Client: What stands out at this site on the ribonuclease P protein component from Nitrosomonas?

Consultant: A leucine on one of its helices, offering a greasy surface with acidic residues nearby. Bear in mind that all structures and binding changes here are computed predictions, not observations.

Client: The target sequence is: MFFIFRFAEIQSLPKNCRLHKASEFSAIINSKCQISGDLLQIYTKPNGLGYARLGLIVSKKFERHATRRNRIKRILRETFRRKRGRDKIKEMDWLIRLRRPMIKSESKGLVTEMQLIMLELSDVTINN

The starting binder, a nanobody, is: EVQLVESGGGLVQAGGSLRLSCVASGITIGNKFLAWYRQPPGNERDWVATISPRHALYADSVKGRFTVSRDNAKNTLYLQMNSLEPEDTATYYCWDQSRRIWGQGTLVTVSS

Modelled complex:
């Protein structure tokens, strides 16, 4: 029996596809599957659920304004949905953390970095 | 001192090809995220392509026509540009994402 994620299913992300608990975040951060870029640190961990989950960390240390933190989170969530709508997202827990302050003009770089790091991590975890 | 130096720009007719080079010094490029941007005359810099160790991403306007690559032995980033169009006319810059530094740029002019 084969499970194929379609573009429409990924764009309609279930409510349970977000990480909520501090313990879930801690477990992923301690994972060995992680890559640090310029703007982002991205972690991944097997979850055994048959679908991908996403957690986001945008610290007040790096962006003090709540509306700007929410804008960054929205960019990252939309990138997650859009990029994986046509291809299967690795069925893992994904944690994406902003690791330094960013300026508005870096939004394109944020998206590109996220996509490339996730591709790099998918290569590592595909056959593990 | 870290430097990025672009070369290979010039005048080319529409439909032609050109290969740009970006030689890095003071850093090793083999495991970095590196990018090409371009600035059309009178306009802002636009993203063209980014390369990571095993992957590359392209702007929709250049996808299928441009290829980014690197040669670690020469510490050089390349942009192969095929099927050039007049709207590809711009100054092309390479960009080191981790250090946030630009090269000086190389001018590409595509005539019809």
């Amino acid at each position: 029996m084969f499970f194929i994620f379609r573009f429409a299913e990924i764009q309609s992300l279930p409510k349970n596809c977000r990480l909520h608990k501090a313990s879930e975040f801690s477990a992923i951060i301690n994972s060995k599957c992680q890559i640090s870029g310029d703007l982002l640190q991205i972690y991944t961990k097997p979850n055994g659920l048959g679908y991908a989950r996403l957690g986001l960390i945008v610290s007040k240390k790096f962006e003090r304004h709540a509306t700007r933190r929410n804008r960054i989170k929205r960019i990252l969530r939309e990138t997650f949905r859009r990029k994986r709508g046509r291809d299967k997202i690795k069925e893992m827990d994904w944690l994406i953390r902003l690791r330094r302050p960013m300026i508005k003009s870096e939004s394109k770089g944020l998206v590109t970095e996220m996509q490339l790091i996730m591709l790099e991590l998918s290569d590592v975890t595909i056959n593990n | 001192e870290v430097q990025l130096v672009e070369s290979g720009g010039g005048l080319v007719q529409a439909g032609g090809s050109l290969r740009l080079s970006c030689v890095a010094s003071g850093i090793t490029i083999g495991n970095k995220f590196l990018a090409w941007y371009r600035q059309p005359p009178g306009n802002e810099r636009d993203w063209v392509a980014t390369i990571s160790p095993r992957h590359a991403l392209y702007a929709d306007s250049v996808k299928g026509r441009f290829t980014v690559s690197r040669d670690n032995a020469k510490n050089t980033l390349y942009l192969q540009m095929n099927s050039l169009e007049p709207e590809d006319t711009a100054t092309y810059y390479c960009w080191d994402q981790s250090r946030r530094i630009w090269g000086q740029g190389t001018l590409v002019t595509v005539s019809s």

Consultant: Numbering runs sequentially along each chain, not by an antibody scheme. That leucine is the target's Leu116. Each round mutates the binder and compares it with the baseline, the best design so far. Both chains start with an Arg100, so I'll specify whose.

Client: True or false: R100E, in CDR3, strengthens binding to the target.

Consultant: False; predicted binding gets far weaker. The binder's Arg100 forms a salt bridge with the target's Asp38 and lies against the target's Arg100 despite their like charges. The variant has no reliable pose, perhaps because glutamate turns attraction to Asp38 into repulsion. The baseline stays.

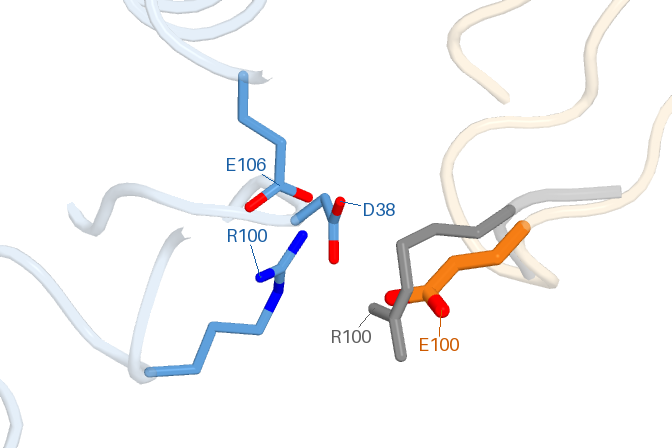
R100E laid onto the earlier pose near target Asp38, Arg100 and Glu106, with the old side chain gray, the new one orange and target residues blue. Only one of the repeated predictions is pictured each time, with dashes for its possible hydrogen bonds; the description keeps to bonds found in a majority of the models.

Client: Say we engineer F33V into CDR1. Gain, loss, or no real change?

Consultant: A large predicted loss. The binder's Phe33 rests on the target's Leu116 and Ile117. Valine is also hydrophobic but probably too short to cover them, and no convincing complex emerges. Phenylalanine stays.

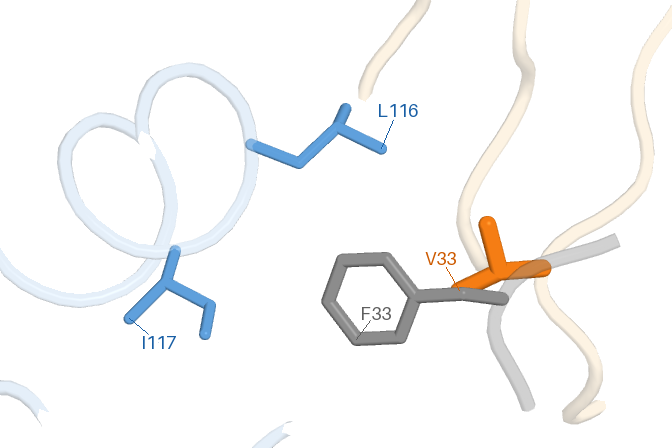
F33V beside target Leu116 and Ile117.

Client: Is L57F, in CDR2, harmful or helpful to the complex?

Consultant: Very harmful, by prediction. The binder's Leu57 nestles against the target's Thr112, Gln115 and Leu116. With phenylalanine the pose becomes uncertain, suggesting that a broad, rigid ring fits this helical surface poorly. We keep leucine.

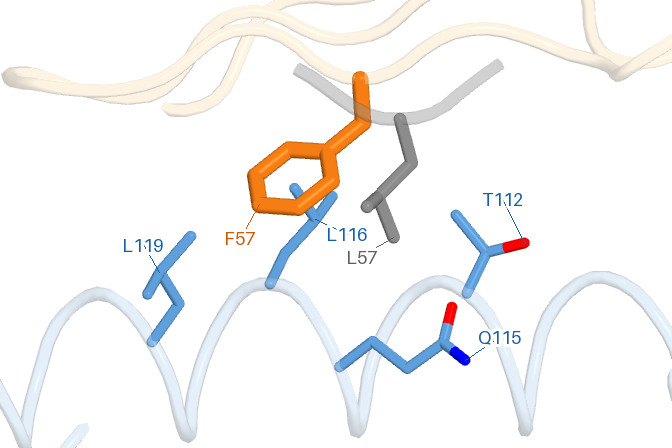
L57F with target Thr112, Gln115, Leu116 and Leu119.

Client: Suppose S52L is present in CDR2. Does the nanobody become a poorer binder?

Consultant: Yes, a far poorer one in the model. Its Ser52 sits against the target's Leu116 and Glu120, hydrogen bonding to the latter. Leucine yields no dependable pose, possibly because it forces greasy bulk into a tight spot beside a charge. It is dropped.

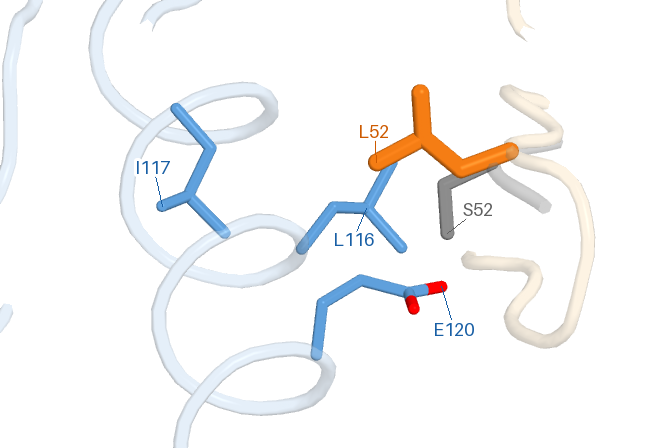
S52L laid onto the earlier pose near target Leu116, Ile117 and Glu120.

Client: Summarise the binding consequence of A56F, also in CDR2.

Consultant: Reduced predicted binding. The binder's Ala56 only grazes the target's Leu116, and phenylalanine does no more. The contacts don't explain the decline, and alanine stays.

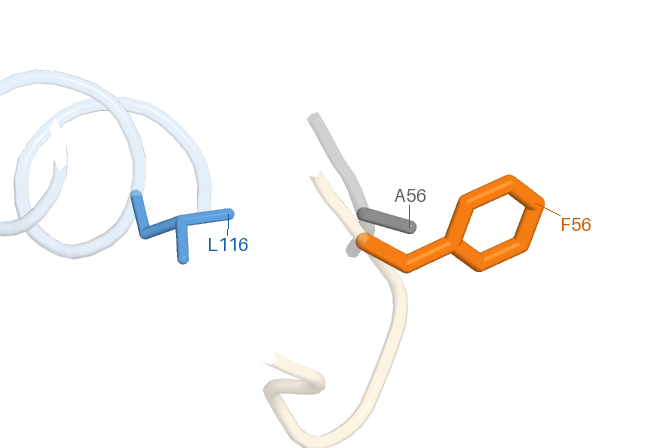
A56F near target Leu116.

Client: True or false: S52D, L57I and R100K together strengthen binding.

Consultant: False; predicted binding is essentially unchanged. The binder's Asp52 still touches the target's Leu116 but trades its hydrogen bond to Glu120 for a like-charge encounter. Ile57 keeps leucine's partners. Lys100 remains near the target's Arg100 but loses the Asp38 salt bridge.

Elsewhere, the binder's Arg54 loses its backbone hydrogen bond to Glu120, while Phe33 gains the target's Gly37 and Glu113. Gains may offset losses, but the effects can't be separated. The baseline holds.

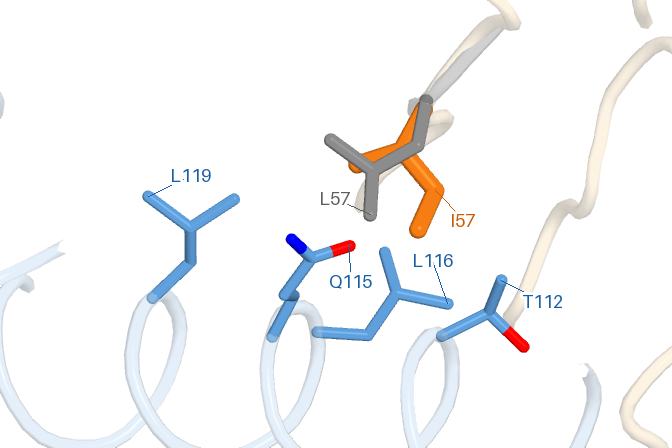
L57I with target Thr112, Gln115, Leu116 and Leu119.

Client: Say we combine S52V, R54N and Q97H. Gain, loss, or no real change?

Consultant: A large computed loss, with no trustworthy pose. In the binder's CDR2, Ser52 hydrogen bonds to the target's Glu120, and Arg54 forms salt bridges with Glu120 and Asp123. In CDR3, Gln97 hydrogen bonds to the target's Glu113. Removing a positive charge beside those acids looks costly, but no single mutation can be blamed. None is kept.

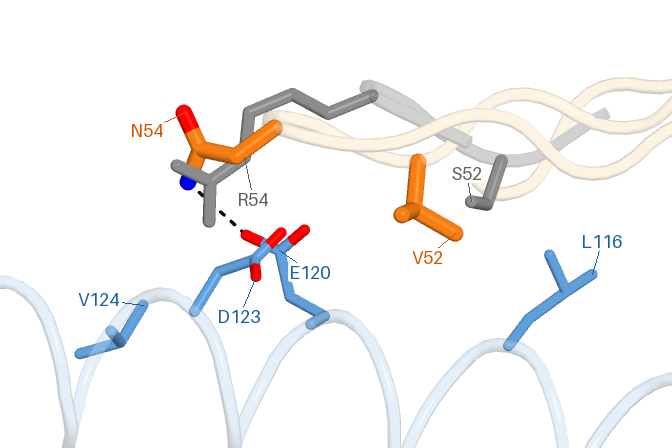
R54N and S52V near target Leu116, Glu120, Asp123 and Val124.

Client: Is P53I, in CDR2, harmful or helpful?

Consultant: Neither; it is predicted to be roughly neutral. The binder's Pro53 leans on the target's Glu120, which isoleucine only brushes, while Phe33 picks up the target's Glu113. Proline's contact seems dispensable, but the baseline is unchanged.

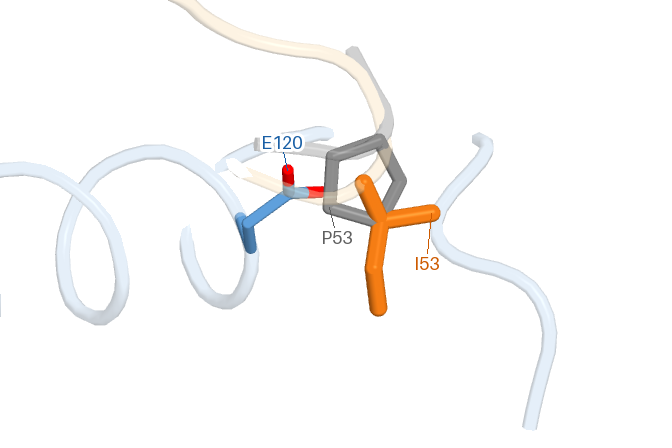
P53I near target Glu120.

Client: Suppose I51Y is present in CDR2. Is this a poorer binder?

Consultant: No, about as good as before in the model. The binder's Ile51 hardly reaches the target's Leu116, and tyrosine makes no lasting contact. Binder Ser52 and the Arg54 backbone lose their hydrogen bonds to the target's Glu120, while Phe33 gains Glu113, so those bonds may not be essential. Isoleucine stays.

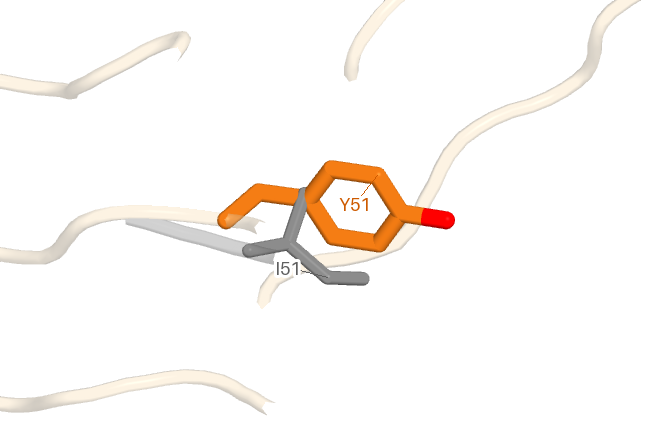
I51Y, with no target residue close enough to draw.

Client: Summarise the binding consequence of S52T.

Consultant: Sharply reduced predicted binding. The binder's Ser52 fits against the target's Leu116 and Glu120. Threonine keeps a hydroxyl, yet gives no settled pose. Since aspartate is tolerated alongside other mutations, I suspect the added methyl group crowds this spot. Serine stays.

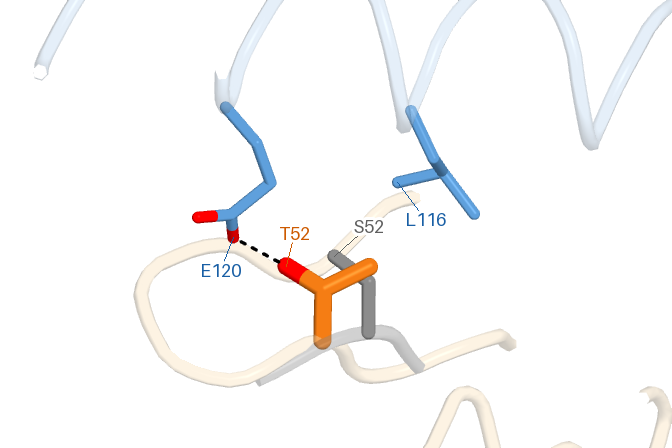
S52T beside target Leu116 and Glu120.

Client: True or false: R100Y strengthens binding.

Consultant: False; predicted binding gets weaker. Tyrosine lies against the target's Asp38 but cannot reproduce arginine's salt bridge, and contact with the target's Arg100 goes. Given the glutamate and lysine variants, positive charge seems to suit this position. We keep arginine.

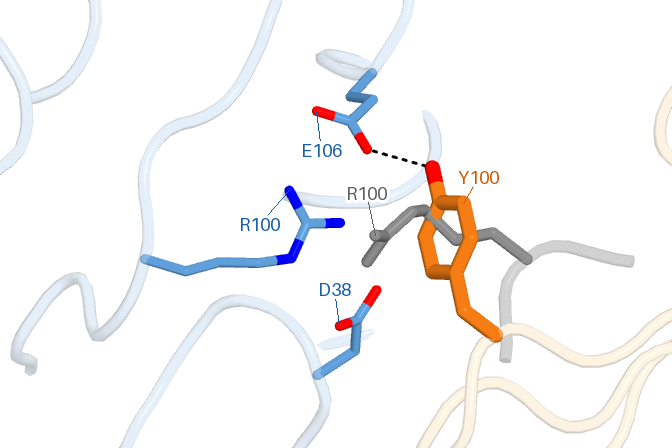
R100Y with target Asp38, Arg100 and Glu106.

Client: Say we engineer in L57S. Gain, loss, or no real change?

Consultant: A large loss is predicted, and the pose is unreliable. Serine is probably too small and polar to cover the target's Thr112, Gln115 and Leu116 as leucine does. With phenylalanine also faring badly and isoleucine tolerated in combination, a medium aliphatic side chain looks best. Leucine stays.

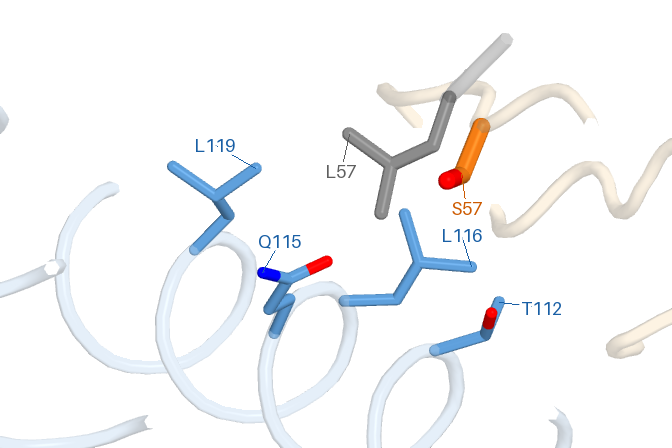
L57S with target Thr112, Gln115, Leu116 and Leu119.

Client: Is S98G, in CDR3, harmful or helpful?

Consultant: Helpful, by prediction. The binder's Ser98 scarcely meets the target's Asp38, whereas Gly98 hydrogen bonds to it through the backbone. Losing the side chain probably lets the loop approach more closely or bend more favorably. This becomes the baseline.

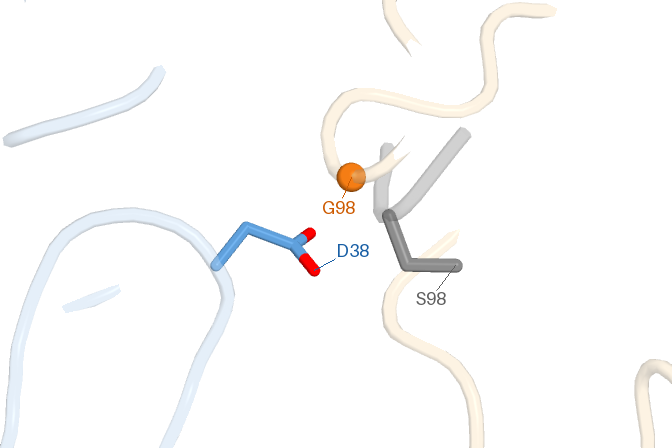
S98G beside target Asp38.

Client: Suppose we add H55Y in CDR2. Does that make a poorer binder?

Consultant: No, a better one in the model. Like histidine, Tyr55 lies against the target's Leu119 and Glu120, though histidine's hydrogen bond to Asp123 is lost. The binder's Gly98 also gains a backbone hydrogen bond to the target's Arg100. The larger ring may cover the helix better or subtly reseat the binder. The baseline now carries S98G and H55Y.

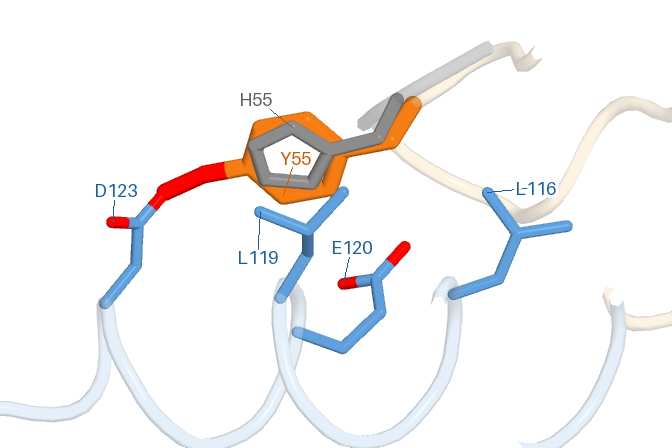
H55Y with target Leu116, Leu119, Glu120 and Asp123.

Client: Summarise the binding consequence of F33D, G98A and R100L together.

Consultant: Greatly reduced predicted binding, with no credible pose. Asp33 brings charge to the target's greasy Leu116 and Ile117. Ala98 adds a methyl where the binder's backbone bonds to the target's Asp38 and Arg100. Leu100 removes an arginine that, in this baseline, forms a salt bridge with the target's Glu106 and hydrogen bonds to its Pro101 backbone. Any of these could hurt, and all are discarded.

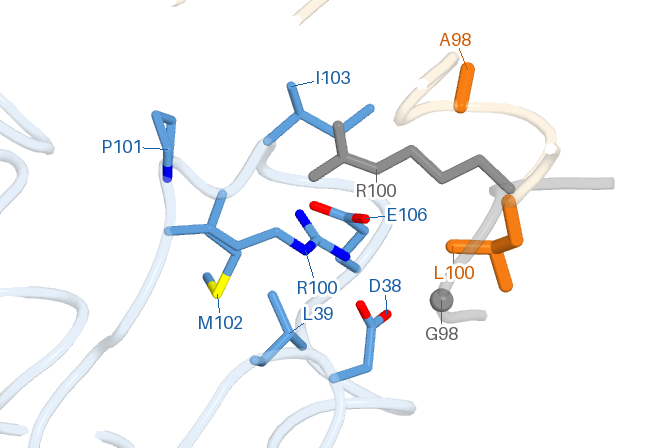
R100L and G98A near target Asp38, Arg100, Pro101 and Glu106.

Client: True or false: F33V, R54H and R100M together strengthen binding.

Consultant: False; predicted binding is far weaker, and the pose is uncertain. Valine shrinks the cover over the target's Leu116 and Ile117. Histidine is shorter and less charged than arginine beside the target's Glu120 and Asp123, and methionine cannot form the Glu106 salt bridge. F33V is damaging alone in the starting design, so the others' shares are unclear. The baseline holds.

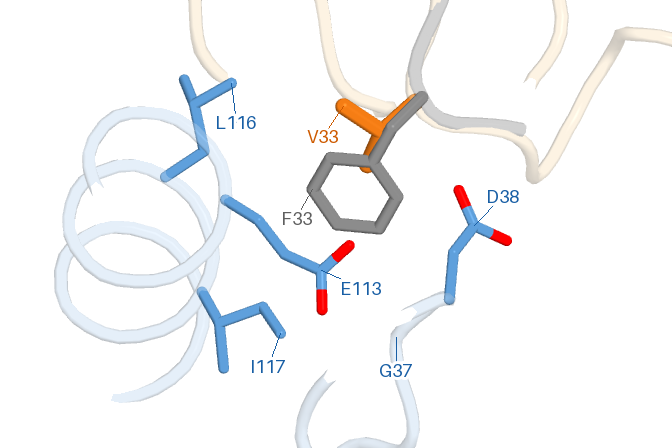
F33V laid onto the earlier pose near target Gly37, Asp38, Glu113, Leu116 and Ile117.

Client: Say we introduce I29L, S52G and P53G. Gain, loss, or no real change?

Consultant: A predicted gain. Binder position 29, in CDR1, makes no persistent target contact either way. The glycines only skim the target, Gly52 at Leu116 and Glu120 and Gly53 at Glu120, and serine's hydrogen bond goes. Meanwhile, the binder's Lys32 hydrogen bonds to the target's Ser36 backbone and settles against Gly37, though near the like-charged Arg99.

A trimmer, more flexible CDR2 may let CDR1 close in, but no mutation earns the credit alone. All join the baseline.

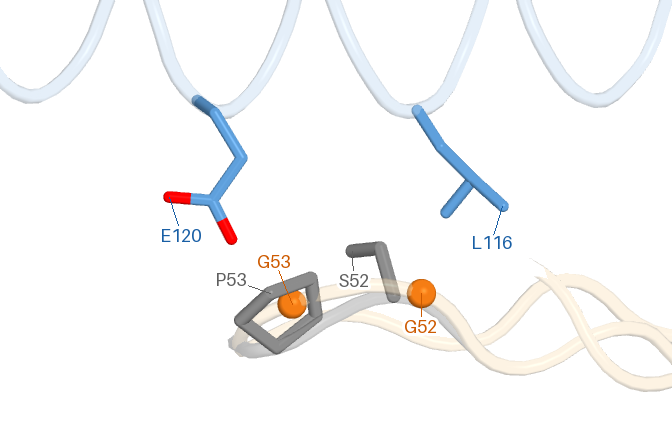
S52G and P53G near target Leu116 and Glu120.

Client: Is the combination G53P, Y55H and G98A harmful or helpful?

Consultant: Very harmful, by prediction. The binder's Pro53 brushes the target's Glu120, as glycine does. His55 still touches Leu119 and Glu120, but bonds to Glu120 in place of Asp123, which tyrosine reaches in this baseline. Ala98 touches the target's Asp38 but loses glycine's backbone hydrogen bonds to it and to Arg100.

Binder Lys32 also withdraws from the target's Gly37 and Arg99, and Phe33 loses a backbone hydrogen bond to Asp38. The hold on the target's loops seems to loosen, though the blame can't be divided. The baseline stays.

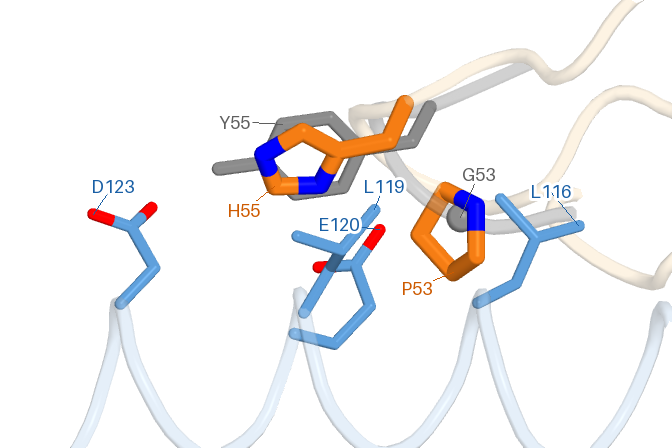
Y55H and G53P with target Leu116, Leu119, Glu120 and Asp123.

Client: Which design is best overall?

Consultant: The one carrying I29L, S52G, P53G, H55Y and S98G. It has a confidently modelled interface and is predicted to bind far better than the start.

Its sequence is: EVQLVESGGGLVQAGGSLRLSCVASGITLGNKFLAWYRQPPGNERDWVATIGGRYALYADSVKGRFTVSRDNAKNTLYLQMNSLEPEDTATYYCWDQGRRIWGQGTLVTVSS

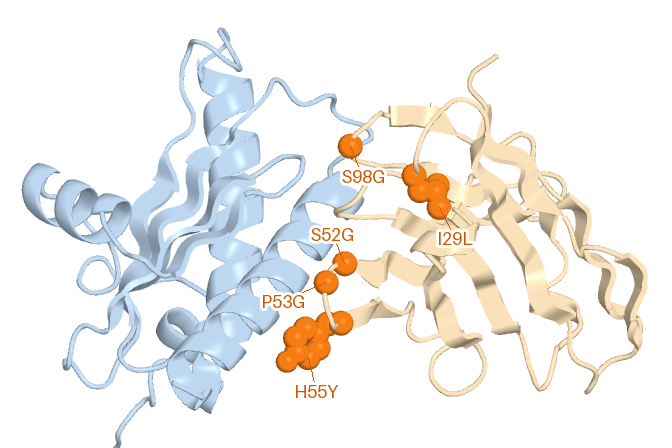
The whole final complex, with the target pale blue, the binder pale orange and side chains that differ from the start as orange spheres.

Client: So what does this target want from a binder?

Consultant: The predictions favor hydrophobic cover around the target's Leu116, from an aromatic Phe33 and a medium aliphatic Leu57. Framework Trp47 lies on the target's Lys108 and Thr112, and Thr50 on Thr112 and Leu116, though neither is varied. Farther along the helix, they favor Tyr55 over the target's Leu119, with Arg54 facing the acidic Glu120 and Asp123.

At the target's loops, they favor glycine at binder position 98, whose backbone bonds to Asp38 and Arg100, and a positive side chain at 100, near Glu106. Binder Lys32 reaches the target's Ser36 and Gly37, and Gln97 bonds to Glu113. Glycines at 52 and 53 are favored as a set with Leu29.

The predictions argue against shrinking Phe33, adding greasy bulk at 52, putting phenylalanine at 56 or 57 or serine at 57, and replacing the binder's Arg100 with an acidic or aromatic residue.